# A nanobody against a thioredoxin family protein

The target is a thioredoxin family protein from Pseudomonadota, or possibly one domain of it.

Target sequence: MKCTLYGRLCNKCEMLEDHLSQAATALDIDYELERITETIDILTAGIMHTPALLIDDEIVVEGKVASFSELKKLLMSSQHR

Starting nanobody, numbered sequentially along the chain: QVQLQESGGGLVQAGGSLRLSCKASGIIVSIAVMTWYRQAPGKERELVALINQAAYPFTVDSVKGRFTISRDNVQNTVYLEMNNLKPEDTAVYYCNAKYRGKTEQYWGQGTQVTVSS

Folding the sequences together gives this model.
Amino acid sequence: MKCTLYGRLCNKCEMLEDHLSQAATALDIDYELERITETIDILTAGIMHTPALLIDDEIVVEGKVASFSELKKLLMSSQHR
Amino acid sequence: QVQLQESGGGLVQAGGSLRLSCKASGIIVSIAVMTWYRQAPGKERELVALINQAAYPFTVDSVKGRFTISRDNVQNTVYLEMNNLKPEDTAVYYCNAKYRGKTEQYWGQGTQVTVSS
Repeated sequence: MKCTLYGRLCNKCEMLEDHLSQAATALDIDYELERITETIDILTAGIMHTPALLIDDEIVVEGKVASFSELKKLLMSSQHR
Repeated sequence: QVQLQESGGGLVQAGGSLRLSCKASGIIVSIAVMTWYRQAPGKERELVALINQAAYPFTVDSVKGRFTISRDNVQNTVYLEMNNLKPEDTAVYYCNAKYRGKTEQYWGQGTQVTVSS
């Protein structure tokens, strides 16, 4: 499972990453995380609001810190795709 | 099949203007990130301008105030209006298209812009 997190290093981005890690651990899911912080890369990806999380190249979170519960649901949905 | 066709390049004197067009088929410009790149001889390809799915334009500092990106959703075409051209703007200009969040992107063949002093 490939995850990409767009956004500069900030509290919201770190919280989202932490929630993702906790949710993946709770579901016993292995994933790879790439952090993208450069403005040009964020723009060319079509990201309008950070933080943004992609799971397997699909935008699942944009412009908010998704909760642990929300991320568990999103991870489970991606496994069934 | 996705196709991007650039046109509008040519030879122009410094201080002149050109308008590049990128006509797209197989991809919808109004919901894509449309980007203009350029590549001068012996240099790496560089981003010049983009317009995203929300019609939000962006231009790099080196062309800010001189270049304007726009699109026509009915004609499925993106434009780069280039004013006050300088010899350093000489390059092949490429249109690029990509749907948001996707890794796959598409390139045109490029159009030569040559600015003489």

All structures and effects on binding described here are computed, not measured.

## Candidate 1

The predicted effect of L50Y + F58Y + G101Q + T103S on binding is strongly detrimental. In the incumbent, initially the starting design, CDR2 residues L50 and F58 cover the target's helical I40, L43 and T44. The variant has no reliable docking arrangement, and any of its swaps could be responsible.

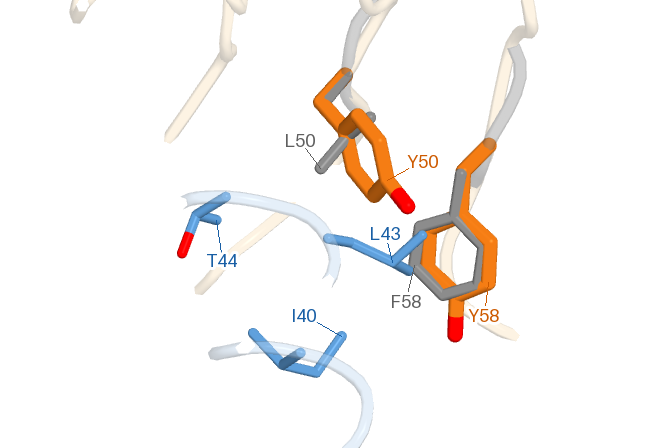
L50Y + F58Y overlaid on the incumbent's pose near target I40, L43 and T44, with old side chains gray, new ones orange and target residues blue. Only one of the repeated predictions is pictured each time, with dashes for its possible hydrogen bonds; a bond that most other predictions lack is treated as absent in the text.

## Candidate 2

V33F + G101N + T103D greatly weakens predicted binding. The binder's V33, in CDR1, rests against target T44, where phenylalanine may be too bulky. G101, in CDR3, makes a backbone-to-backbone hydrogen bond with target A45, an approach that any side chain might hinder. The variant cannot be placed with confidence.

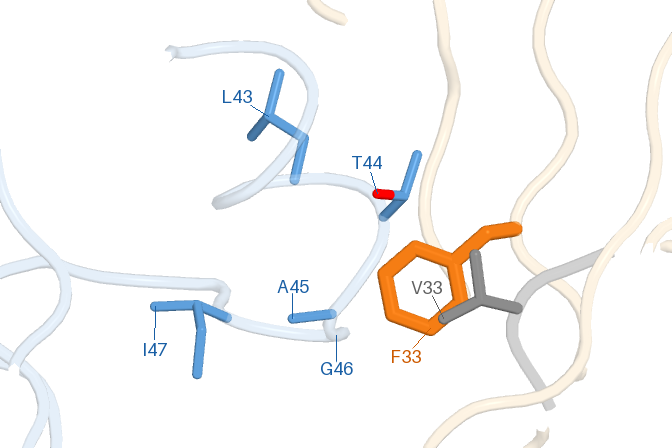
V33F beside target L43 through I47.

## Candidate 3

The binder is changed by V33L + R100M + G101K. What follows for modelled binding is severe impairment, with the pose left uncertain. The incumbent's R100, in CDR3, hydrogen-bonds to the backbone of target G46, lies against G46 and I59, and forms a salt bridge with E62. Methionine offers a long hydrophobic chain but neither the charge nor the hydrogen-bond donors.

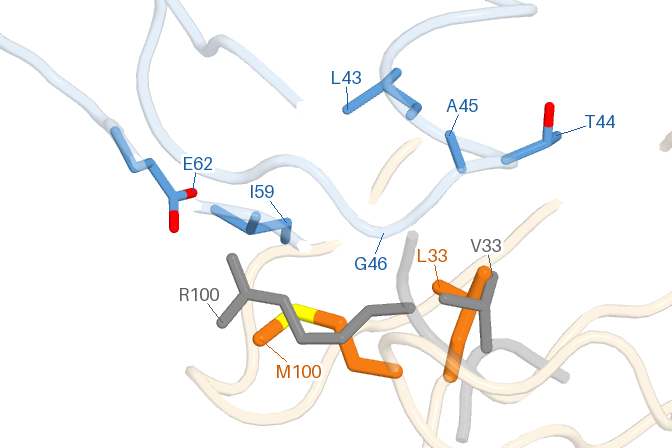
R100M + V33L with target T44, G46, I59 and E62.

## Candidate 4

L50V + F58I + K102L + T103S renders the binder much less potent at binding the target in the prediction. Valine and isoleucine remain hydrophobic but offer less surface to the target helix, while leucine cannot replace K102's salt bridge to target E58. No dependable pose emerges to distinguish these explanations.

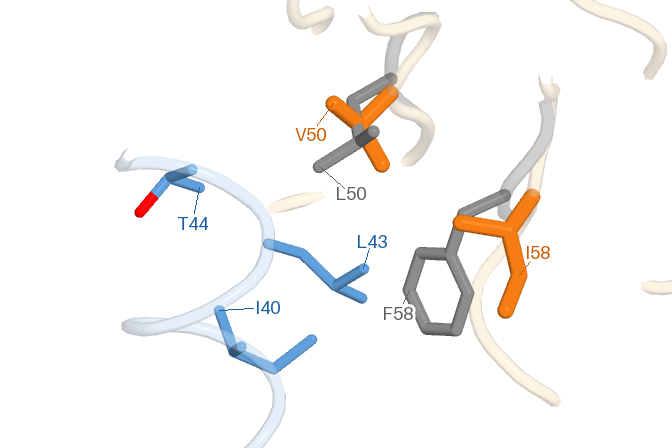
F58I + L50V overlaid on the incumbent's pose near target I40, L43 and T44.

## Candidate 5

Predicted affinity for the N52Y + F58K + G101D + T103S variant goes down sharply, and its placement is unresolved. Lysine puts a charge where the binder's F58 met the nonpolar target residues I40 and L43, which is plausibly costly. The binder also loses G101, and gains a large ring where N52 only grazed target M48.

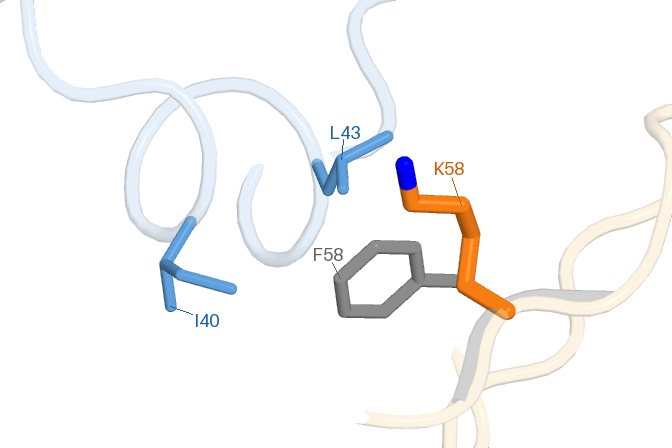
F58K overlaid on the incumbent's pose beside target I40 and L43.

## Candidate 6

The computed effect of Q53I + F58Y + R100H on binding is markedly detrimental. The binder's Q53, in CDR2, and R100 both hydrogen-bond to the backbone of target G46. Isoleucine's side chain cannot do so, and histidine is shorter than arginine and usually uncharged. The target loop may thus lose its partners, though the variant's pose is too uncertain to tell.

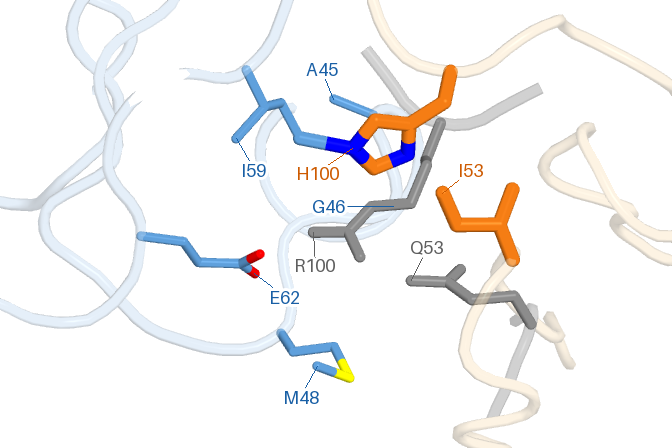
R100H + Q53I with target G46, M48, I59 and E62.

## Candidate 7

L50T + R100V substantially weakens modelled binding and leaves no credible pose. Threonine is smaller and more polar than the leucine that met target L43 and T44. Valine has neither the reach nor the charge to pair with target E62. Either swap could account for the decline.

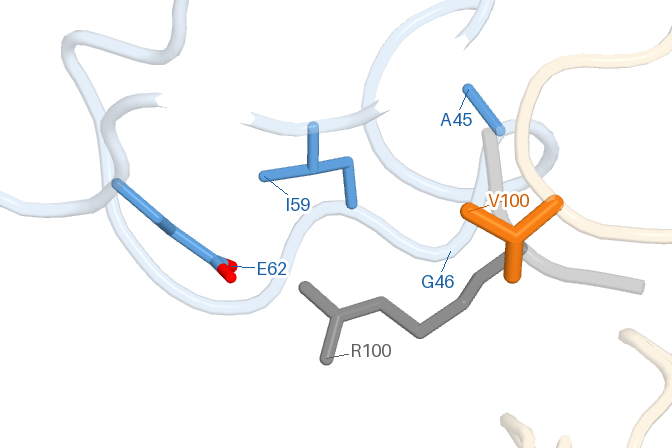
R100V near target A45, G46, I59 and E62.

## Candidate 8

The binder is changed by Q53D + R100M. The predicted consequence for binding is heavy impairment, again without a settled pose. Aspartate ordinarily cannot donate a side-chain hydrogen bond as glutamine can, and methionine lacks arginine's donors. The failure, despite an intact G101, suggests that the polar contacts around target G46 and E62 matter.

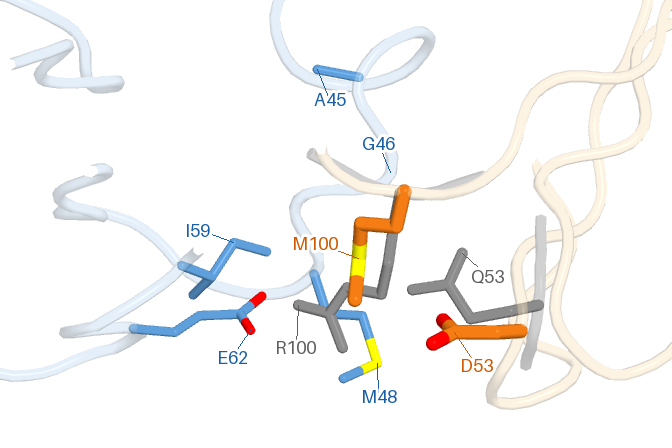
R100M + Q53D near target G46, M48, I59 and E62.

## Candidate 9

V33A + F58N is predicted to render the binder far less potent at binding the target. Both swaps remove hydrophobic surface facing the target helix, alanine at T44 and asparagine at I40 and L43. Poorer coverage is a reasonable inference, although the docking is too doubtful to confirm it.

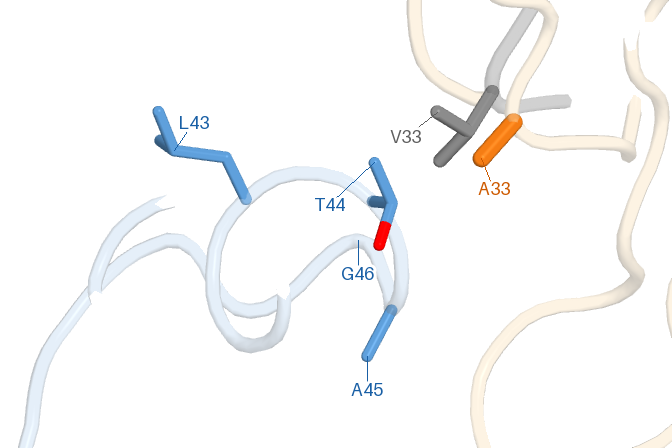
V33A beside target L43 through G46.

## Candidate 10

Predicted affinity for the V33I + K102R variant goes down. Both swaps are conservative: isoleucine adds a carbon next to target T44, and arginine retains the charge opposite target E58. Even so, the pose becomes unreliable, hinting that at least one site is sensitive to shape.

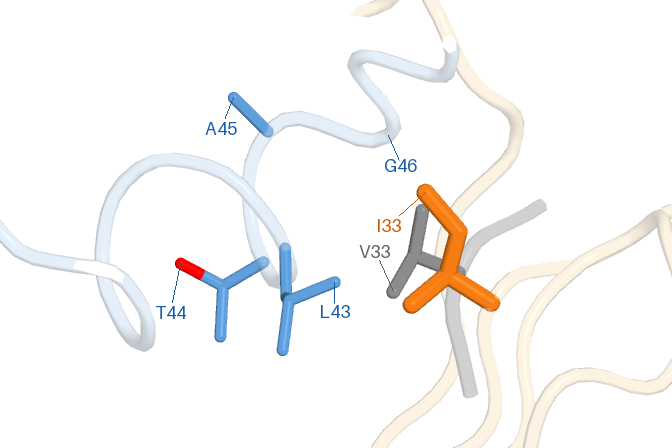
V33I beside target L43 through G46.

## Candidate 11

The predicted effect of F58Y + K98R on binding is favorable, and this candidate becomes the incumbent. The binder's Y58 keeps the aromatic contact with target I40 and L43. In CDR3, K98 only brushed target T44 and A45, whereas R98 settles against both and hydrogen-bonds to target Y6. Arginine's longer reach and broad tip may explain the gain, but the swaps are not tested separately.

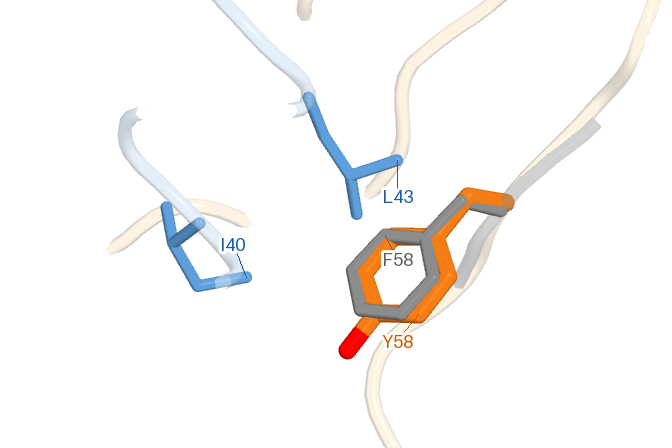
F58Y beside target I40 and L43.

## Candidate 12

L50Y + R98S + R100L drastically weakens predicted binding relative to the new incumbent. Serine is probably too short to reproduce R98's contacts with target Y6, T44 and A45. Leucine gives up the charge facing target E62, and tyrosine may crowd the helix at L43. The variant finds no convincing pose.

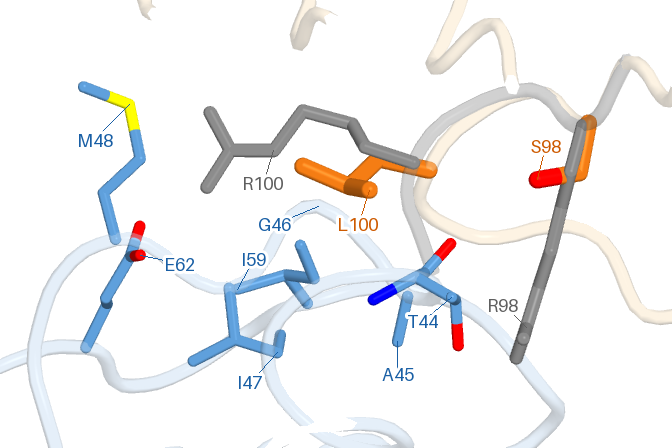
R100L + R98S overlaid on the incumbent's pose near target T44, A45, G46, I59 and E62.

## Candidate 13

The binder is changed by L50H + R100V + G101D + T103K. What follows for computed binding is a steep loss, with no trustworthy pose. Histidine brings polarity to target L43, valine abandons the pairing with E62, and aspartate introduces negative charge near the target's acidic D57 and E58. Any contribution from the binder's K103 is obscured.

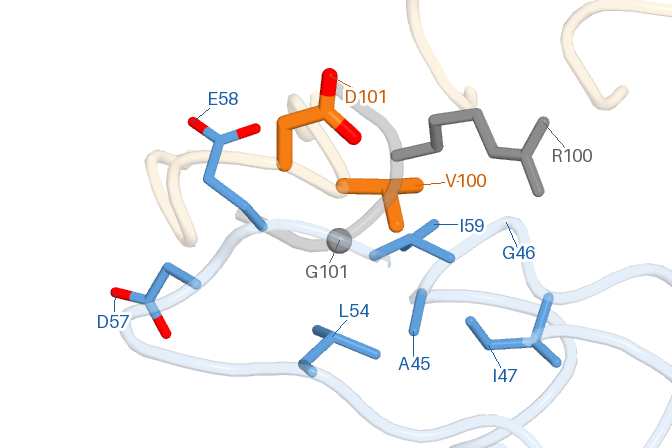
R100V + G101D overlaid on the incumbent's pose near target A45, G46, D57, E58 and I59.

## Candidate 14

Q53N + Y58F + R98Q + T103R renders the binder much less potent at binding the target, as modelled. Here the contacts can be read. The binder's shorter N53 loses the hydrogen bond to target G46, Q98 loses Y6 and only skims T44 and A45, and K102 parts from E58. F58 still covers target I40 and L43. R103 gains a hydrogen bond to target T4 and a salt bridge to E34, but approaches the like-charged K2. The losses appear to outweigh these gains.

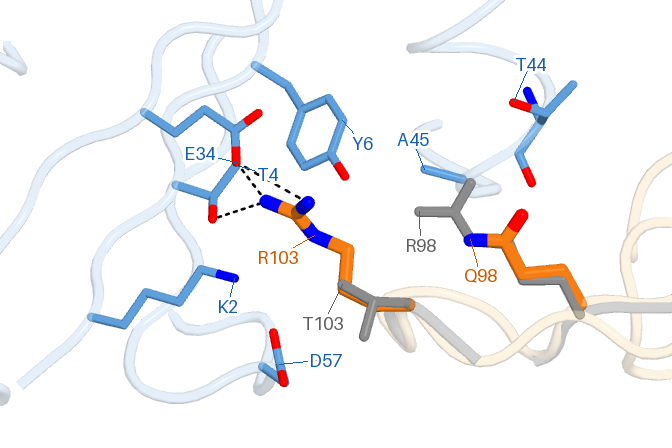
T103R + R98Q with target K2, T4, Y6, E34, T44, A45 and D57.

## Candidate 15

Predicted affinity for the A54D + P57L + T103R variant goes up, making it the incumbent. The binder's T103 had only marginal contact with target K2 and D57, whereas R103 forms salt bridges with E34 and D57, plausibly offsetting repulsion from K2. In CDR2, D54 has less contact with target M48 than alanine did, L57 makes no lasting contact, and the unchanged Y56 now meets target L43. Credit cannot be assigned to one swap.

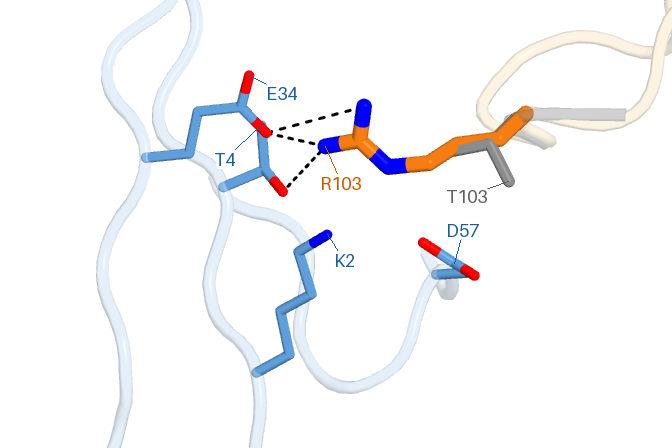
T103R among target K2, T4, E34 and D57.

## Candidate 16

The modelled effect of I31T + A32V + N52S + Y99R on binding is favorable, and this candidate takes over as incumbent. The binder's smaller S52 fits against target M48, which asparagine only grazed, and D54 closes in as Y56 leaves M48. R100 trades packing against target G46 for a hydrogen bond to its backbone. T31 and V32 make no steady contact, and R99 merely brushes target A45, so any benefit from them is probably indirect.

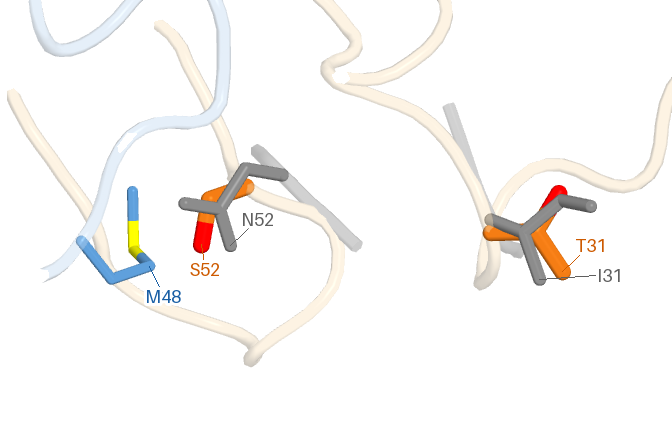
N52S + I31T, with target M48.

## Candidate 17

Y58I + R99S + G101Y greatly weakens predicted binding, and the incumbent stays. Isoleucine removes the aromatic face from target I40 and L43, while tyrosine puts a bulky ring at the backbone contact with A45. These seem likelier causes than losing the binder's peripheral R99, but the pose is indeterminate.

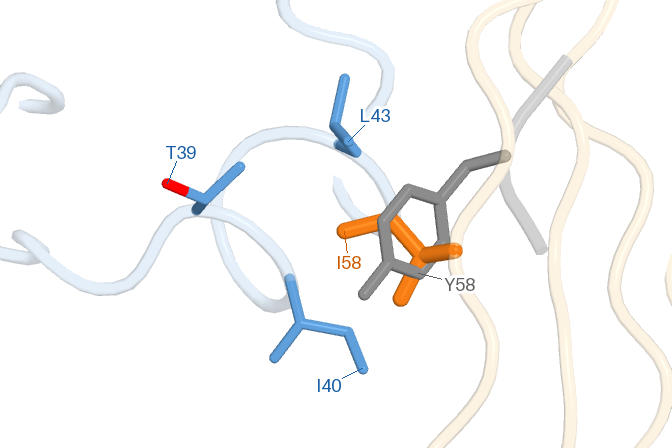
Y58I beside target T39, I40 and L43.

## The final design and the target's preferences

Candidate 16 is best overall, with a confidently modelled interface and far better predicted binding than the start. It carries I31T + A32V + N52S + A54D + P57L + F58Y + K98R + Y99R + T103R.

Final sequence: QVQLQESGGGLVQAGGSLRLSCKASGIIVSTVVMTWYRQAPGKERELVALISQDAYLYTVDSVKGRFTISRDNVQNTVYLEMNNLKPEDTAVYYCNARRRGKREQYWGQGTQVTVSS

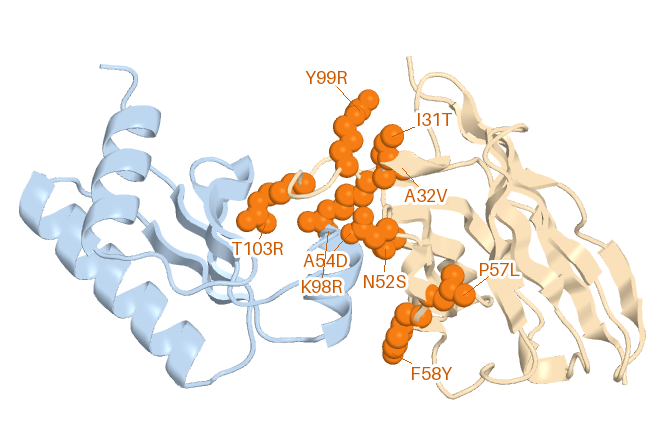
The final complex, with the target pale blue, the binder pale orange and side chains that differ from the start as orange spheres.

The predictions favor close hydrophobic coverage of the target helix at I40, L43 and T44, supplied by binder V33, L50, Y56 and an aromatic residue at 58. For the adjoining target residues A45, G46 and M48, they favor glycine at binder position 101, hydrogen-bond donors with the reach of Q53 and R100, and a compact S52.

They also favor long, positive side chains in CDR3. R100 pairs with target E62 and K102 with E58, while R103 engages E34, D57 and T4. R98 lies against target T44 and A45, although its hydrogen bond to Y6 does not persist in the final model.

The swaps to avoid appear to be those that replace binder V33, L50, Q53, R100, G101 or K102, shorten R98, or remove the ring at 58. Every candidate that does so fares worse in the predictions, but since swaps always come in groups, each individual preference remains an inference.